# Refining a minibinder against bacterial adenylate kinase

Target, bacterial adenylate kinase: MVAGHPLRLVVVGRQGAGKGTQCVRVSHRYAIPHISTGDMLRAAVAADSPFGQLAKSFMDRGELVPDSVINGVIAERLEQPDARLRGFVLDGFPRTREQAVALNDLLAPASLNMVINLEVPVDLVLRRLSSRRVCSVCGSIYSDELPPRTPGICDNCGGELIQREDDTEAAILRRLEIYEQTTTPLLGFYTEMNLLEIVDGVGTPEVVLGRISEVLASHGFFEGGR

Starting design, an 88-residue minibinder: MSEREREEEYREILRKLEELRRELRELEEAADRGESLDGFDFYDFAKRLVDVKIDPSLPRDDRDELARERASIQRRLYRLYRRWMASR

Here is the predicted structure of the unmutated complex.
């Protein structure tokens, strides 16, 4: 931990890159709040704040929460004492250049310390996502890394294991293409600001965390409790 | 969309944001004078702000500027809301 200074991180990565796992580990190692989009929205709704009320209205109608509402919710979240005093690791935000520009303004005169881009090869992402199976009865999740004891049969309830329609190779490739189109301008913004660090996301969670820790240490950001 | 049409769209979006910014500034000044904000609808303001759409066909620099303007208003609205909550 940088003594007396908040540590402000963003982690980006395509679906299947291990982003969520690393955000949790970084949060624990550096003693900073892990702020996910979902947790942030739930907290804003519970607090009944202006943008939280607005987010709730979209959620109650079964609609996706617009990016402009999410920007407002992040503005509210960043004013909280834990984020202000310790910093944060943001997971799932920003997703676009517009959101990155907004975040930079919201933090001024402070700034992010680093944006970590977890990279994995597309073929690895395809294997991870396409192998996913979900029990049609209880929802238990299986994969090549966590296979059921009996092929096609849920260990928990005996139900049929199915592949979600959005986990087919074609569906995954489509989402990866959309991700690339949206993310390239985002990464360009952070490159221009000299904040972007690319980290190899291939390996065990421990190995990848080690790479993240090394890059943080190279910029003077060290592990430590508060 | 032609260059002239894009410029007109940019000015229209900026005008909407400036109107909201002016309204917010008046409320901030009223709060500074000790006036109550109990009658102000923070939810309605947030909704009107979100309804201002930044046209993705606009040039990058224009979109960035509008995004910064909206973010500033969002932050100030939340800060004013906190002042009101603390004063209740």
């Amino acid at each position: 931990m940088v003594a007396g200074h908040p540590l402000r991180l963003v982690v980006v990565g395509r679906q299947g890159a291990g982003k969520g796992t690393q955000c949790v580990r970084v949060s624990h190692r550096y003693a900073i709040p892990h702020i996910s989009t979902g947790d942030m929205l739930r907290a804003a709704v519970a607090a009944d704040s202006p943008f939280g009320q607005l987010a709730k209205s979209f959620m109650d109608r079964g609609e996706l929460v617009p990016d402009s509402v999410i920007n407002g919710v992040i503005a509210e979240r960043l004013e909280q004492p834990d984020a202000r005093l310790r910093g944060f690791v943001l997971d799932g935000f920003p997703r676009t250049r517009e959101q990155a520009v907004a975040l930079n303004d919201l933090l001024a005169p402070a700034s992010l310390n680093m944006v970590i881009n977890l990279e994995v090869p597309v073929d690895l992402v395809l294997r991870r996502l396409s192998s996913r199976r979900v029990c049609s009865v209880c929802g238990s999740i299986y994969s090549d890394e966590l296979p059921p004891r009996t092929p096609g049969i849920c260990d928990n309830c005996g139900g049929e294991l199915i592949q979600r329609e959005d986990d087919t190779e074609a569906a995954i490739l489509r989402r990866l293409e959309i991700y690339e189109q949206t993310t390239t301008p985002l990464l360009g913004f952070y490159t221009e600001m000299n904040l972007l660090e690319i980290v190899d996301g291939v390996g065990t969670p421990e190995v990848v965390l080690g790479r993240i820790s090394e890059v943080l240490a190279s910029h003077g950001f060290f592990e430590g409790g508060r | 969309m032609s260059e002239r049409e894009r410029e007109e769209e940019y000015r229209e979006i900026l005008r909407k944001l400036e109107e909201l910014r002016r309204e917010l500034r008046e409320l901030e000044e009223a709060a500074d004078r000790g006036e109550s904000l109990d009658g102000f609808d923070f939810y309605d303001f947030a909704k009107r702000l979100v309804d201002v759409k930044i046209d993705p066909s606009l040039p990058r620099d224009d979109r960035d500027e509008l995004a910064r303007e909206r973010a500033s208003i969002q932050r100030r609205l939340y800060r004013l809301y906190r002042r009101w909550m603390a004063s209740r």

The site is mostly helical. Binder helix 2 lies against a nonpolar patch formed by target Pro50, Phe51, Leu54 and Val69. Helix 3 shares that patch and extends across target Val101, Ala102 and Leu106, meeting charged residues that include Glu79, Arg97, Glu98 and Asp105. All structures and binding outcomes here are predicted rather than measured. Each variant mutates the working design, meaning the best binder so far.

Variant 1. V50F/R60W replaces binder Val50, which rests against target Leu54, Ser68 and Val69, and binder Arg60, which lies beside target Arg97 and pairs with Glu192. The change is expected to reduce affinity sharply. No reliable complex emerges. Phenylalanine may crowd a space suited to valine, although the tryptophan could also be responsible.

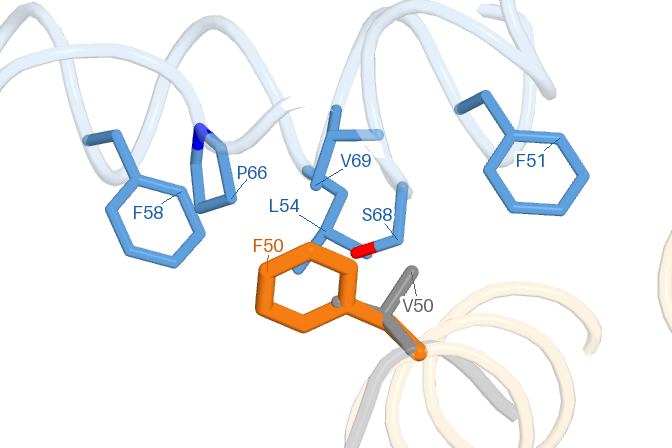
V50F overlaid on the earlier pose near target Phe51, Leu54, Ser68 and Val69, with the old side chain gray, the new one orange and target residues blue. Here and below, any dashes link polar atoms that lie close in one sampled model; a bond that most other predictions lack is treated as absent in the text.

Variant 2. Y43N/V50T/A67H/R82K alters both contact helices. Binder Tyr43 and Val50 share target Leu54, binder Ala67 grazes target Glu98, Val101 and Ala102, and binder Arg82 forms a salt bridge with target Glu79. Together the mutations are expected to reduce affinity greatly. The binder cannot be placed with confidence, perhaps because smaller or more polar residues cover the nonpolar patch poorly.

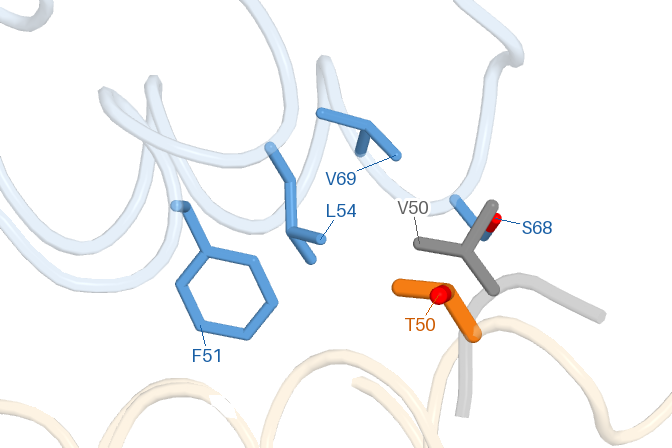
V50T beside target Phe51, Leu54, Ser68 and Val69.

Variant 3. Y81W enlarges a helix 3 ring that lies on target Ser49 and Pro50. It is expected to enhance affinity greatly, and this variant becomes the working design. Tryptophan keeps the same partners, while binder Arg79 adds packing against target Glu79. The broader indole probably covers the proline and adjoining loop more fully.

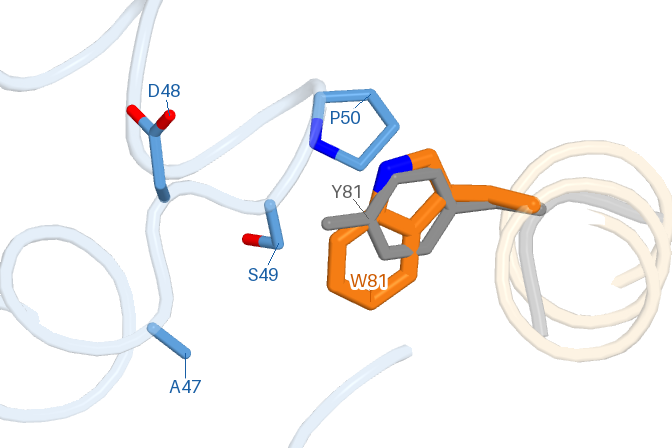
Y81W beside target Ala47, Asp48, Ser49 and Pro50.

Variant 4. R79P exchanges the arginine that packs and pairs with target Glu79. The mutation is expected to reduce affinity. Proline only brushes the glutamate, and several other helix 3 contacts disappear, although binder Arg68 gains a salt bridge to target Asp105. Lacking a backbone amide hydrogen, proline may also disturb the helix.

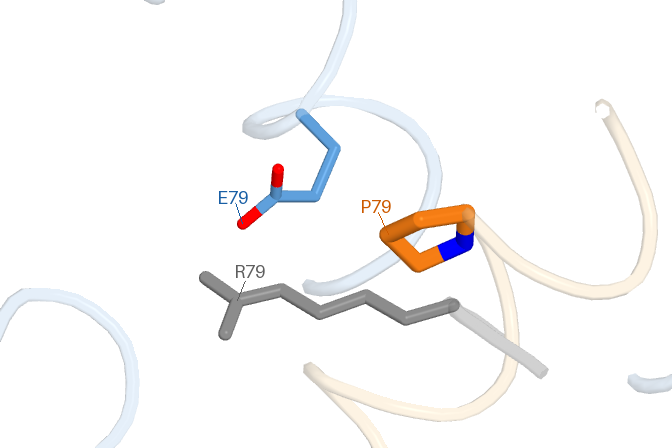
R79P opposite target Glu79.

Variant 5. L49R puts a charge on helix 2, where leucine makes only glancing contact with target Phe51. This is expected to reduce affinity severely, and no dependable pose is found. The leucine may support the binder's own core, or arginine may be poorly tolerated so near the nonpolar patch.

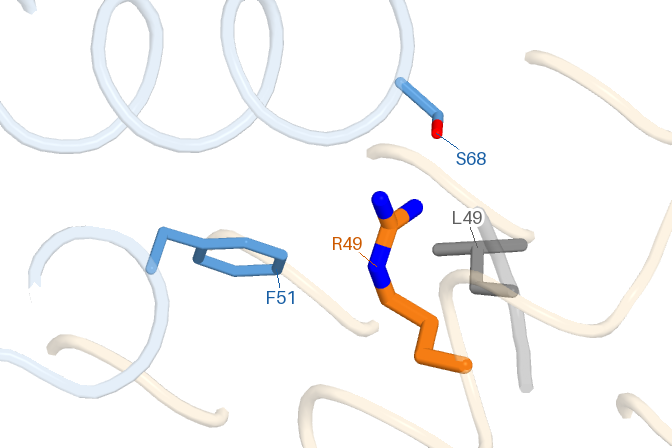
L49R near target Phe51 and Ser68.

Variant 6. R79K keeps a positive charge at the position paired with target Glu79. The exchange is expected to reduce affinity. Lysine makes little contact with the glutamate, losing both the salt bridge and the packing, which suggests that charge alone is insufficient here.

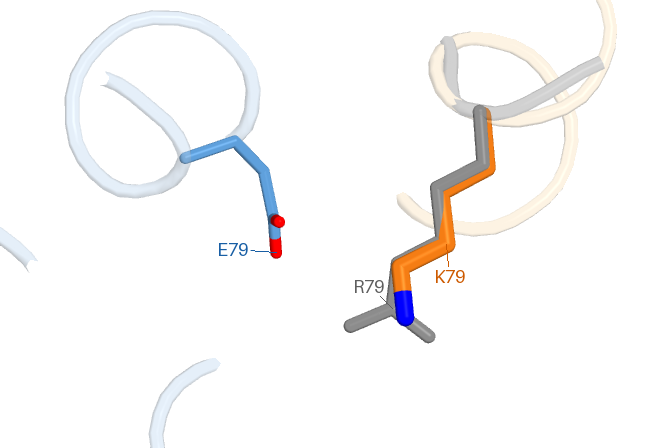
R79K opposite target Glu79.

Variant 7. R60Y/R82Y replaces arginines that form salt bridges with target Glu192 and Glu79, respectively. The pair is expected to reduce affinity. Binder Tyr60 lies against target Arg97 and Pro185, while binder Tyr82 finds no lasting partner. The new packing apparently does not repay the lost ion pairs.

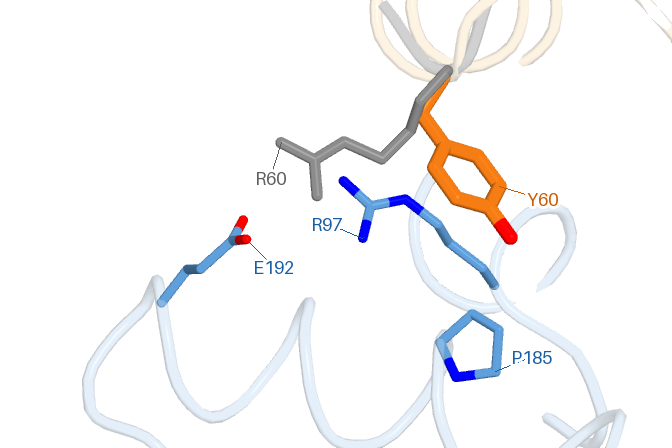
R60Y among target Arg97, Pro185 and Glu192.

Variant 8. Y43L substitutes an aliphatic side chain for the ring resting on target Gln53 and Leu54. Leucine is expected to reduce affinity. It touches the same residues, so the contacts leave the loss unexplained.

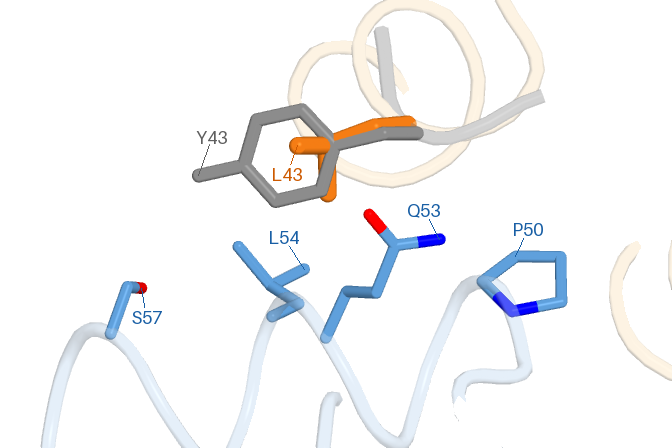
Y43L beside target Pro50, Gln53, Leu54 and Ser57.

Variant 9. A46I/Y78Q changes an alanine set against target Pro50 and Phe51, and a tyrosine that contacts target Glu76 and Glu79 and hydrogen-bonds to Gln80. The combination is expected to reduce affinity steeply. No convincing pose remains. Crowding at binder position 46 and loss of the ring at 78 are both plausible causes.

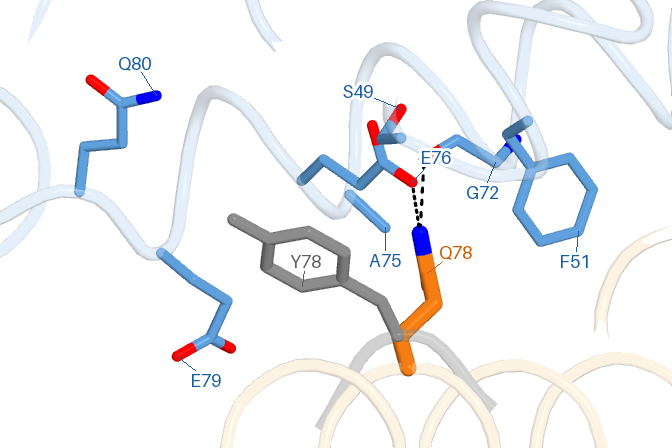
Y78Q near target Glu76, Glu79 and Gln80.

Variant 10. Y43K/Q74M replaces the tyrosine on target Gln53 and Leu54, and a glutamine that touches target Phe51, Asn71 and Gly72 and hydrogen-bonds to the Ser68 backbone. These mutations are expected to enhance affinity, and both enter the working design. The lysine retains its neighbors and adds a hydrogen bond to target Ser57. The methionine keeps the packing but gives up the hydrogen bond, while binder Lys53 now bonds to target Ser68. A flexible nonpolar side chain may suit target Phe51 better than an amide does, but neither mutation is tested alone.

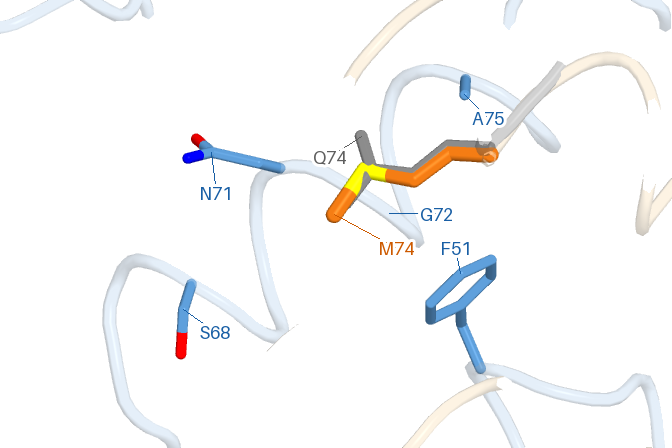
Q74M beside target Phe51, Ser68, Asn71 and Gly72.

Variant 11. R68M/R75G/W81K/R82E reworks helix 3. Binder Arg68 touches target Val101 and Asp105, and binder Arg75 hydrogen-bonds to the target backbone at Asp105 and Leu106. Binder Trp81 covers target Asp48 through Pro50, while binder Arg82 currently has no stable partner. The set is expected to reduce affinity drastically, leaving the binding mode uncertain. Likely contributors include the lost indole, a helix-weakening glycine and added negative charge near an acidic surface.

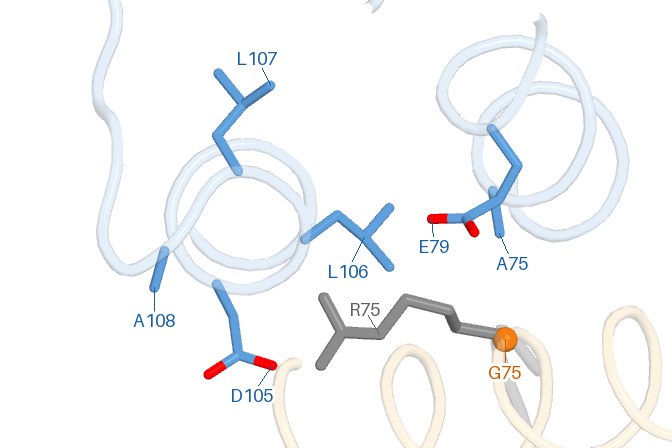
R75G overlaid on the earlier pose near target Glu79, Asp105 and Leu106.

Variant 12. Y10F/I73L makes conservative changes in helices 1 and 3, at residues without consistent target contact. Affinity is expected to stay about the same, and the working design is retained. Neither new side chain engages the target. Binder Arg75 loses its hydrogen bond to the backbone of target Asp105, apparently at little cost.

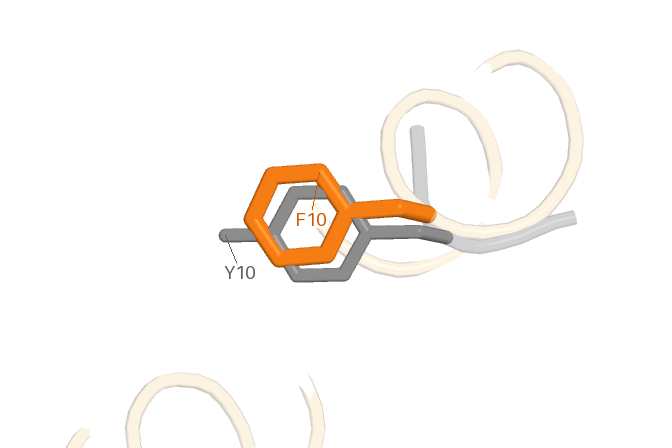
Y10F, with no target residue close enough to show.

Variant 13. L58I/R60Q/I73L/R79I changes two noncontacting residues and the arginines paired with target Glu192 and Glu79. Binder Arg60 also sits close to the like charge of target Arg97. The variant is expected to enhance affinity and becomes the working design. Binder Gln60 still touches target Arg97, and binder Ile79 preserves packing on target Glu79. Both original salt bridges go, but binder Arg75 trades its backbone hydrogen bonds for a bridge to target Glu79, despite approaching Arg84. Relief of repulsion at position 60 may help, as may isoleucine keeping a contact that proline and lysine lose. The individual contributions remain unresolved.

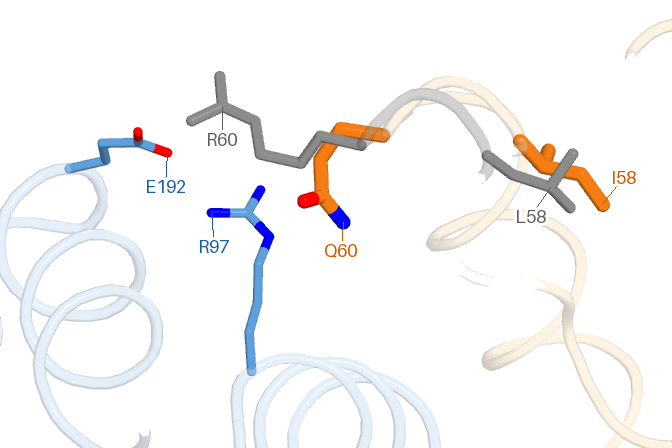
R60Q and L58I, with target Arg97 and Glu192.

Variant 14. Y10F/V50T/Q60R/W81Y alters a noncontacting tyrosine, the valine on the nonpolar patch, the glutamine beside target Arg97 and the tryptophan over target Pro50. It is expected to reduce affinity greatly, and the complex is no longer reliably modelled. Reversing the mutation of variant 3 probably contributes. Threonine may add a penalty by burying a hydroxyl where valine has a methyl group.

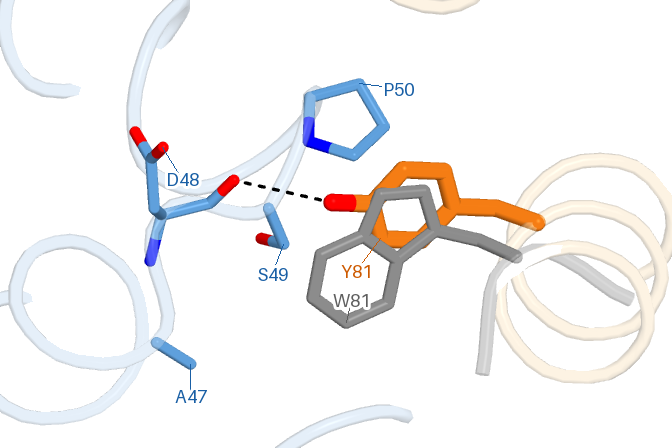
W81Y beside target Ala47, Asp48, Ser49 and Pro50.

Variant 15. D64Y/M74T/R75W/Y78N replaces the aspartate paired with target Arg97, the methionine on target Phe51, and the arginine and tyrosine that meet target Glu79. Together these are expected to reduce affinity sharply. All the new residues touch the target: the tyrosine hydrogen-bonds to Arg97, the threonine meets Phe51, the tryptophan reaches Leu78 and Leu106, and the asparagine bonds to the Gly72 backbone. However, the salt bridges from binder positions 64 and 75 vanish, as does that between binder Arg70 and target Glu98. Those losses may outweigh the new contacts.

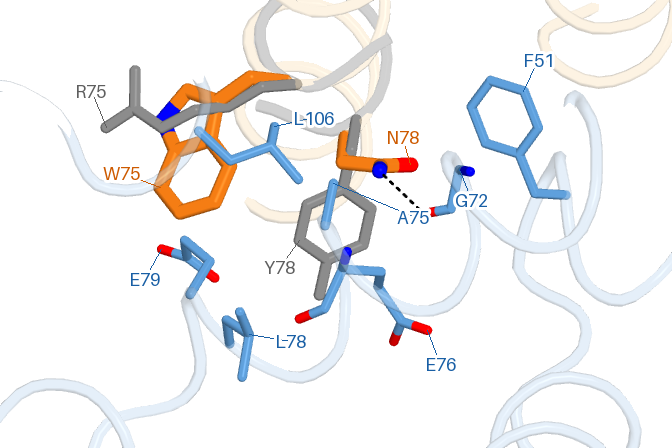
Y78N and R75W among target Phe51, Gly72, Glu76, Glu79 and Leu106.

Variant 16. F42M/K43A changes the phenylalanine on target Pro50 and the lysine along target Gln53 and Leu54. The double mutation is expected to reduce affinity. Methionine still meets the proline, but alanine no longer reaches the leucine, so thinner coverage of the patch is a likely cause.

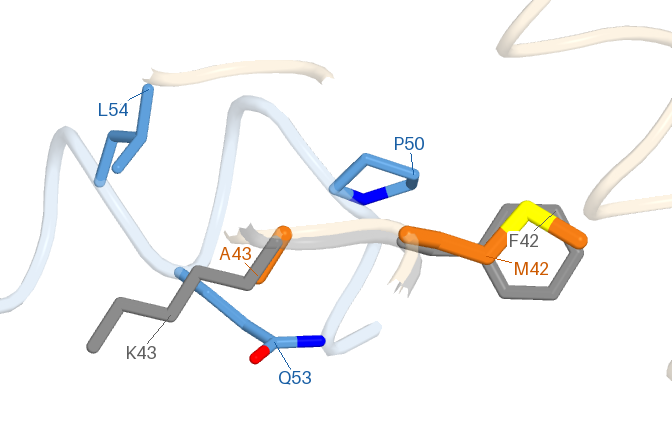
K43A and F42M beside target Pro50, Gln53 and Leu54.

The best design is variant 13, which carries Y43K/L58I/R60Q/I73L/Q74M/R79I/Y81W. Relative to the start, these mutations are expected to enhance affinity greatly.

Final design: MSEREREEEYREILRKLEELRRELRELEEAADRGESLDGFDFKDFAKRLVDVKIDPSIPQDDRDELARERASLMRRLYILWRRWMASR

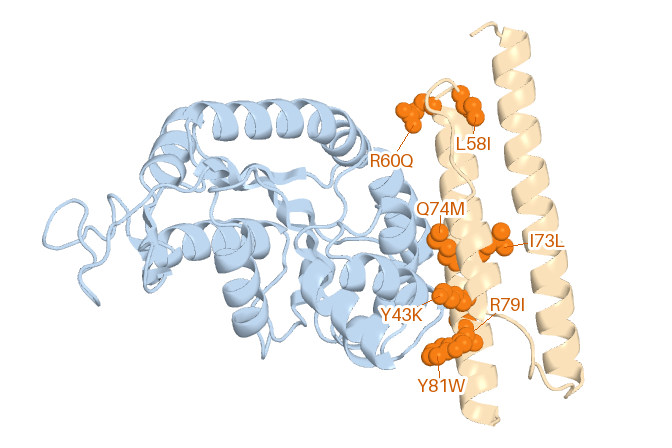
The final complex, with the target pale blue, the binder pale orange and side chains that differ from the start as orange spheres.

The predictions favor a binder that closely covers target Pro50, Phe51 and Leu54. Binder Phe42, Ala46, Val50, Met74, Leu77 and Trp81 supply the nonpolar surface, with long lysine side chains at 43 and 47 alongside. The large ring at 81 has the clearest support, being the only gain traced to a single mutation.

Around this patch, the predictions favor complementary charges: binder Asp64 against target Arg97, binder Arg70 against target Glu98, and binder Arg75 and Arg82 against target Glu79. Binder Tyr78 and Ile79 pack against that same glutamate, and a neutral glutamine at 60 sits beside target Arg97. The single mutations argue against leucine at binder position 43, arginine at 49, and proline or lysine at 79. Less certainly, the combined mutations warn against bulk at 46, bulk or polarity at 50, and removing the ring at 78 or the salt bridges in the middle of helix 3.